An arginine on one helix of the target, a bacterial DRTGG domain-containing protein, stands out in a site otherwise rich in hydrophobic side chains. The binder is a helical miniprotein of 93 residues. Every structure and binding outcome described here is computed, and none has been measured.

Target sequence: MTLNEIKDILQAEVLTSNFDTDMHIEKVCSTDLMSDVLAFSQSGDLLLTGLVDGAAVRTADIAHVKAIVFVRGKRPSKETITLADEKNIPLLATKLSMFETCGRLYVNKLQTSINAG

Starting binder: SRTMRRTAELLRRMVAGELTSEVLDEFADSLIDLFEEYKRNPSPEAERSLGDFVIYLLREARGLPALKAKIKGMALKAARHYAPDLEEPIRRN

The binder meets the site with helices 2 and 4. From helix 2, Asp25 hydrogen-bonds to target Ser35, while Asp33 and Glu36 form salt bridges with target Arg58. From helix 4, Lys70 pairs with target Asp36, and Met74 and Lys77 rest against target Leu38. Mutations are always in the binder, and each candidate is compared with its parent, the best design so far.

## Candidate 1: positions 33 and 36

Asp33Glu/Glu36Arg comes out behind in the prediction. Both original side chains on helix 2 pair with target Arg58, whereas the candidate has no reliable binding pose. Glu33 keeps its charge, but Arg36 brings a positive group near another. Repulsion is a plausible cause, though the two mutations cannot be separated.

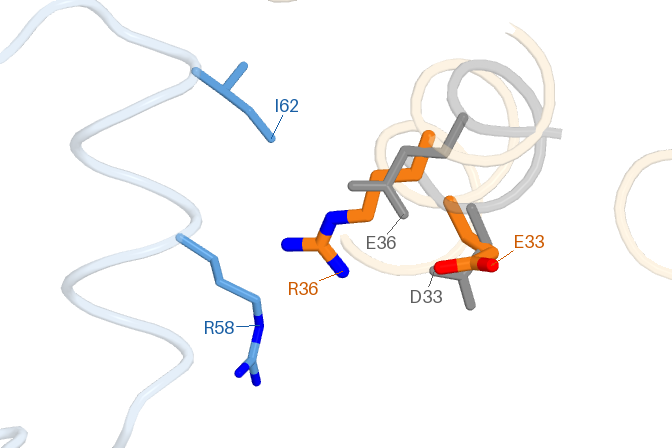
Asp33Glu/Glu36Arg near target Arg58 and Ile62, with old side chains in gray, new ones in orange and target residues in blue. Dashes in these pictures mark polar contacts in a single prediction; the text follows the consensus of the predictions, so the two can differ.

## Candidate 2: positions 33 and 77

Asp33Tyr/Lys77Phe is predicted to diminish binding sharply. In the parent, Asp33 pairs with target Arg58, and Lys77 hydrogen-bonds to the target backbone at Leu38 and Ser41 while lying against Leu38 and Ala63. The candidate's placement is uncertain. Tyrosine lacks the charge and phenylalanine cannot donate those bonds, so either could be responsible.

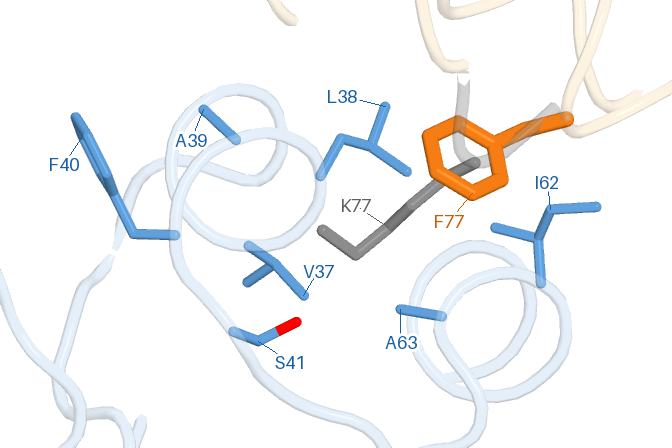
Lys77Phe with target residues Val37 through Ser41, Ile62 and Ala63.

## Candidate 3: positions 24 and 82

With Leu24Ala/Tyr82Arg, the design falls behind in the prediction. Leu24 on helix 2 touches target Ser35, and Tyr82 on helix 4 covers target Ile62. No dependable pose emerges for the candidate. Shrinking the leucine or placing a charge beside a nonpolar residue could each cost packing.

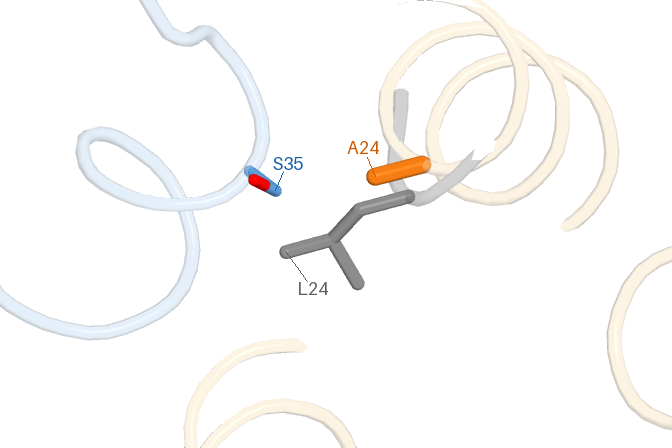
Leu24Ala beside target Ser35.

## Candidate 4: position 78

Ala78Arg comes out far behind in the prediction. The alanine on helix 4 only grazes target Ile62, and with arginine the model cannot settle on a complex. A long, charged side chain probably fits poorly against this hydrophobic part of the target.

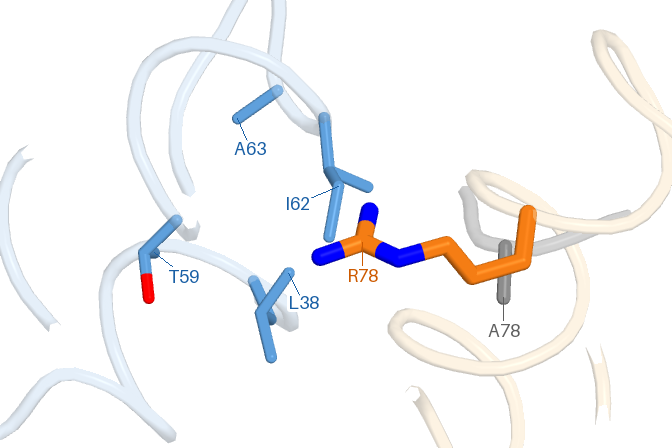
Ala78Arg, overlaid on the parent's pose, with target Leu38, Thr59, Ile62 and Ala63.

## Candidate 5: position 32

A large drop in predicted binding follows Ile32Glu. The isoleucine on helix 2 nestles among target Leu38, Arg58 and Ile62, while the glutamate variant has no well-defined pose. Despite the nearby arginine, burying a carboxylate between nonpolar side chains likely costs more than a salt bridge could repay.

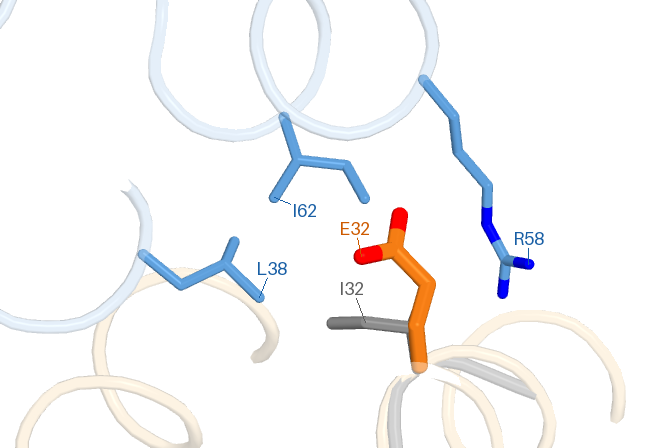
Ile32Glu, overlaid on the parent's pose, with target Leu38, Arg58 and Ile62.

## Candidate 6: positions 32 and 38

Ile32Phe/Tyr38Trp is predicted to diminish binding, and its pose is unreliable. Both mutations lie on helix 2. Binder Tyr38 has no consistent contact with the target, so suspicion falls on replacing Ile32, which touches target Leu38, Arg58 and Ile62. This pair alone cannot establish that.

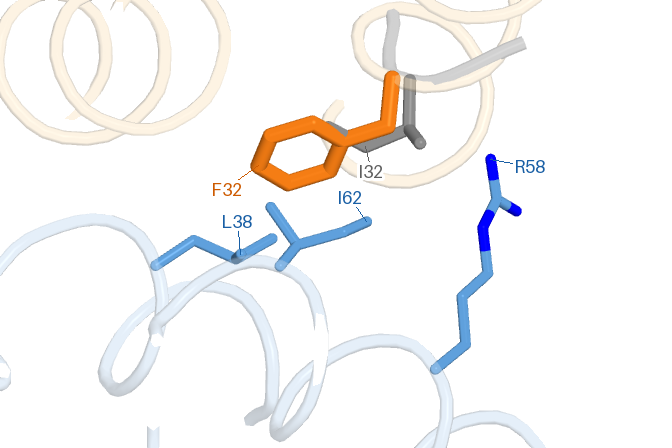
Ile32Phe, from the double mutant, with target Leu38, Arg58 and Ile62.

## Candidate 7: position 32

Ile32Phe by itself also comes out behind in the prediction, again without a trustworthy pose. The phenylalanine is therefore enough to cause a setback. Being hydrophobic apparently does not suffice here, and the ring may be too bulky for the space between target Leu38 and Ile62.

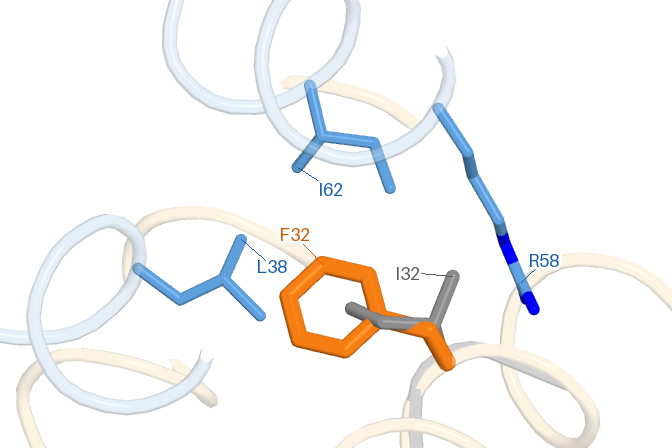
Ile32Phe alone, with target Leu38, Arg58 and Ile62.

## Candidate 8: positions 21 and 74

The prediction puts Ser21Val/Met74Asp behind the parent. Ser21 on helix 2 touches target Leu33, and Met74 on helix 4 spreads across target Ser35, Leu38 and Ala39. The candidate cannot be placed with confidence. Trading methionine for a short acid seems the likelier problem, although neither mutation is tested alone.

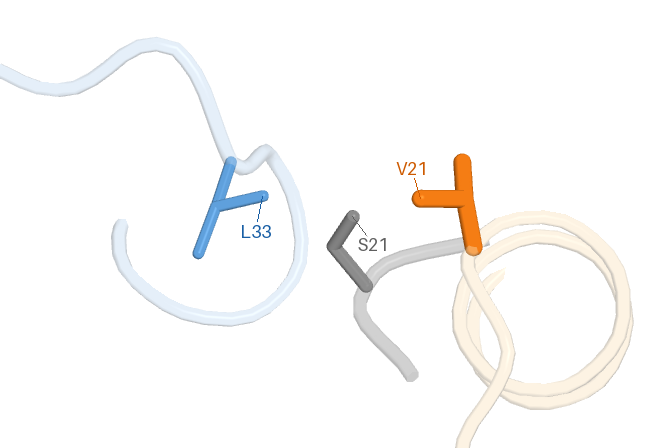
Ser21Val, overlaid on the parent's pose, beside target Leu33.

## Candidate 9: positions 32 and 82

Ile32Val/Tyr82Leu comes out about level in the prediction. Val32 still meets target Leu38 and Ile62 but no longer reaches Arg58, and Leu82 covers target Ile62 as tyrosine did. Binder Asp25 and His81 pick up contacts with target Leu33 and His64, respectively, while Lys70 loses its hydrogen bond to target Ser35. These smaller hydrophobic residues seem tolerated together, but the starting design remains the parent.

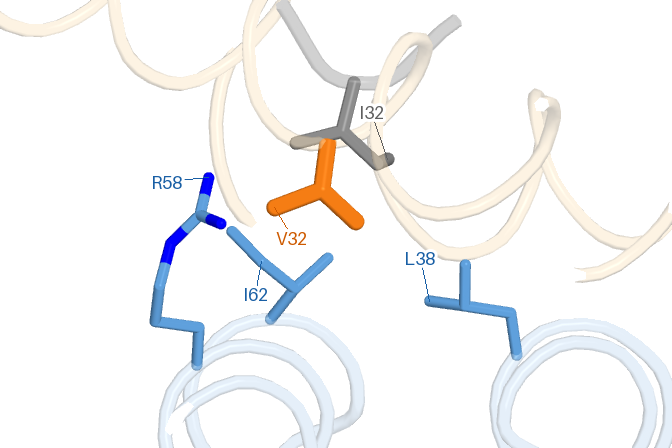
Ile32Val with target Leu38, Arg58 and Ile62.

## Candidate 10: position 29

Asp29Tyr is predicted to boost binding greatly. The aspartate on helix 2 takes part in a backbone hydrogen bond with target Arg58. Tyrosine instead lies against target Met34 and Ala55, and binder Asp25 gains a hydrogen bond to the Met34 backbone. The ring probably covers nonpolar surface that the short acid left unused. This candidate becomes the parent.

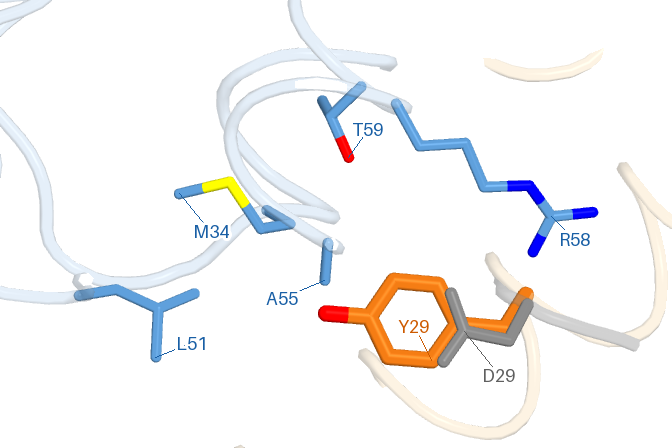
Asp29Tyr with target Met34, Leu51, Ala55, Arg58 and Thr59.

## Candidate 11: position 70

Lys70Arg leaves predicted binding essentially unchanged. On helix 4, either residue hydrogen-bonds to target Ser35, forms a salt bridge with Asp36 and touches Ala39 and Phe40, though arginine packs less against Ser35 and Asp36. Either long, positive side chain appears to serve, and the parent keeps lysine.

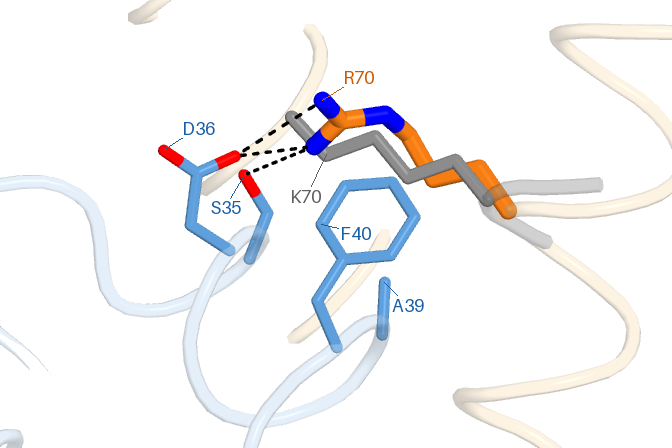
Lys70Arg with target Ser35, Asp36, Ala39 and Phe40.

## Candidate 12: position 78

Ala78Ile comes out ahead in the prediction and is carried forward. Where alanine only brushed target Ile62, isoleucine reaches target Leu38. Given how poorly arginine fared here, the gain likely reflects added bulk that is both compact and nonpolar.

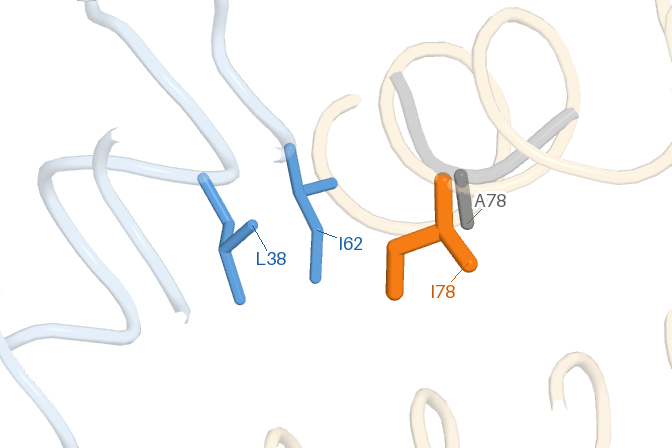
Ala78Ile with target Leu38 and Ile62.

## Candidate 13: position 29

Tyr29Phe is predicted to diminish binding. The ring still rests on target Met34 and Ala55, but binder Ile32 loses contact with target Arg58, and Ile78 with target Leu38. The hydroxyl may help seat the binder, although no hydrogen bond from it is seen and the reason remains uncertain.

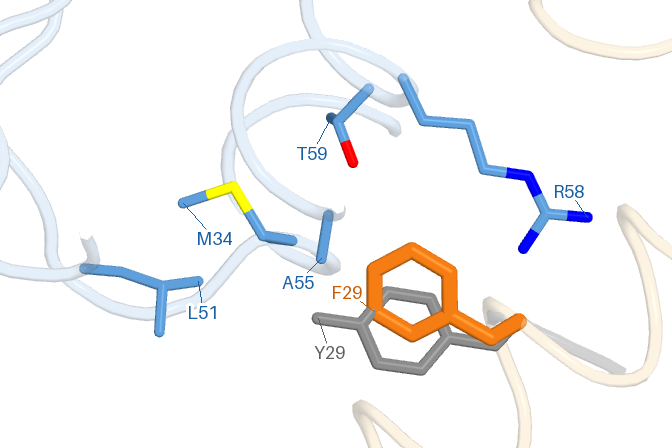
Tyr29Phe with target Met34, Leu51, Ala55, Arg58 and Thr59.

## Candidate 14: position 81

His81Ile lands behind the parent in the prediction. Histidine on helix 4 lies against target Asp61 and Ile62, whereas isoleucine touches target His64 instead, and binder Ile78 loses its contact with target Leu38. A flat, polar ring may suit this partly charged edge better than a branched hydrocarbon.

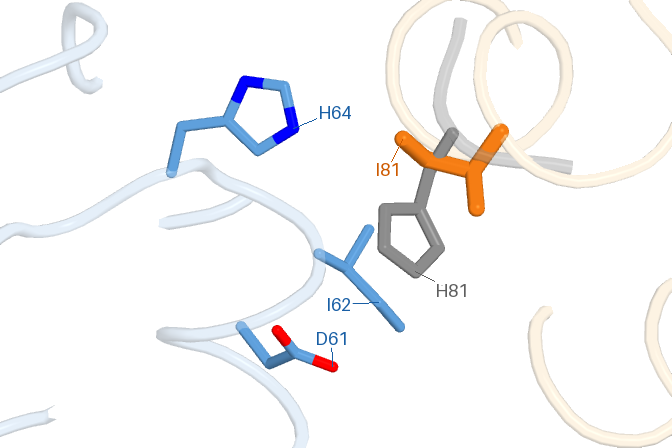
His81Ile with target Asp61, Ile62 and His64.

## Candidate 15: positions 7 and 24

Thr7Ile/Leu24Gln is predicted to boost binding, and both mutations pass into the new parent. Position 7 on helix 1 has no lasting target contact with either residue. At position 24, leucine by now only skims target Ser35, as does glutamine, and binder Ser21 loses its contact with target Leu33. The contacts do not explain the gain, and neither mutation can be credited alone.

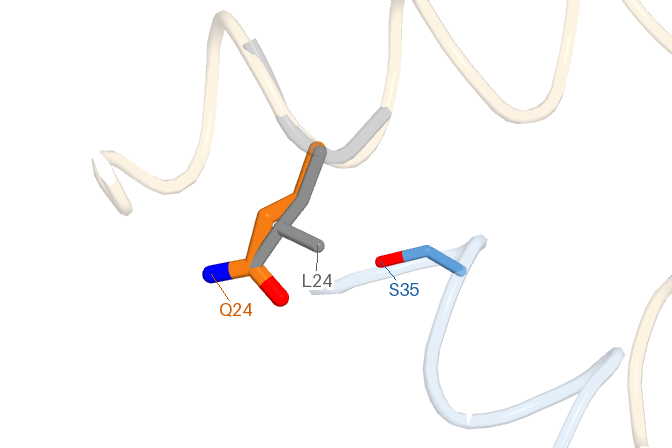
Leu24Gln beside target Ser35.

## Candidate 16: positions 24 and 28

Gln24Asn/Ala28Arg comes out far behind in the prediction. Asn24 makes only glancing contact with target Leu33 and Ser35. Ala28 on helix 2 sits against target Ser35, and arginine extends to Met34 and Leu38 as well. Binder Arg80 gains contact with target His64, but Asp25 loses its packing on target Leu33 and Met34 and its hydrogen bond to the Met34 backbone. The arginine may crowd Asp25 out, though the asparagine could contribute.

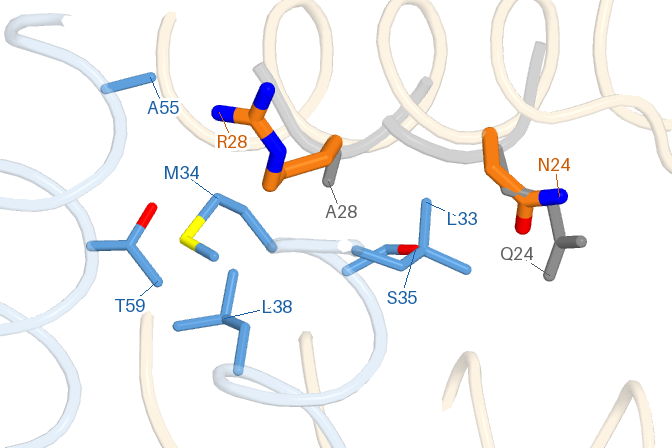
Gln24Asn/Ala28Arg with target Leu33, Met34, Ser35, Leu38, Ala55 and Thr59.

## The final design

The best design is candidate 15, which carries Thr7Ile/Leu24Gln/Asp29Tyr/Ala78Ile. It comes out far ahead of the starting binder in the prediction, with a confidently modelled interface.

Final binder: SRTMRRIAELLRRMVAGELTSEVQDEFAYSLIDLFEEYKRNPSPEAERSLGDFVIYLLREARGLPALKAKIKGMALKIARHYAPDLEEPIRRN

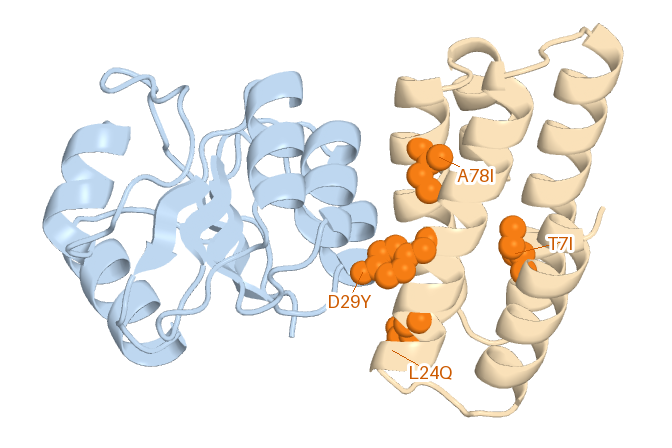
The final complex, with the target in pale blue, the binder in pale orange and side chains that differ from the start as orange spheres.

## What the target wants

The predictions favor nonpolar side chains of modest size facing target Leu38 and Ile62. Isoleucine suits binder position 32, where valine is tolerated alongside Leu82. It also improves on alanine at 78, although its contact with target Leu38 does not persist in the final model. Met74 and Tyr82 complete this cover. The largest single predicted gain comes from tyrosine at 29, over target Met34 and Ala55, where phenylalanine falls short.

Around this core, the favored designs keep their polar partners: Asp25 for target Ser35 and the Met34 backbone, Asp33 and Glu36 for target Arg58, lysine or arginine at 70 for target Asp36, and Lys77 for the target backbone at Leu38 and Ser41. His81 is preferred to isoleucine beside target Asp61 and Ile62.

The predictions argue most clearly against glutamate or phenylalanine at binder position 32 and arginine at 78. On the weaker evidence of paired mutations, they also discourage an acid at 74, a bulky residue at 28, and removing the charges at 33, 36 or 77.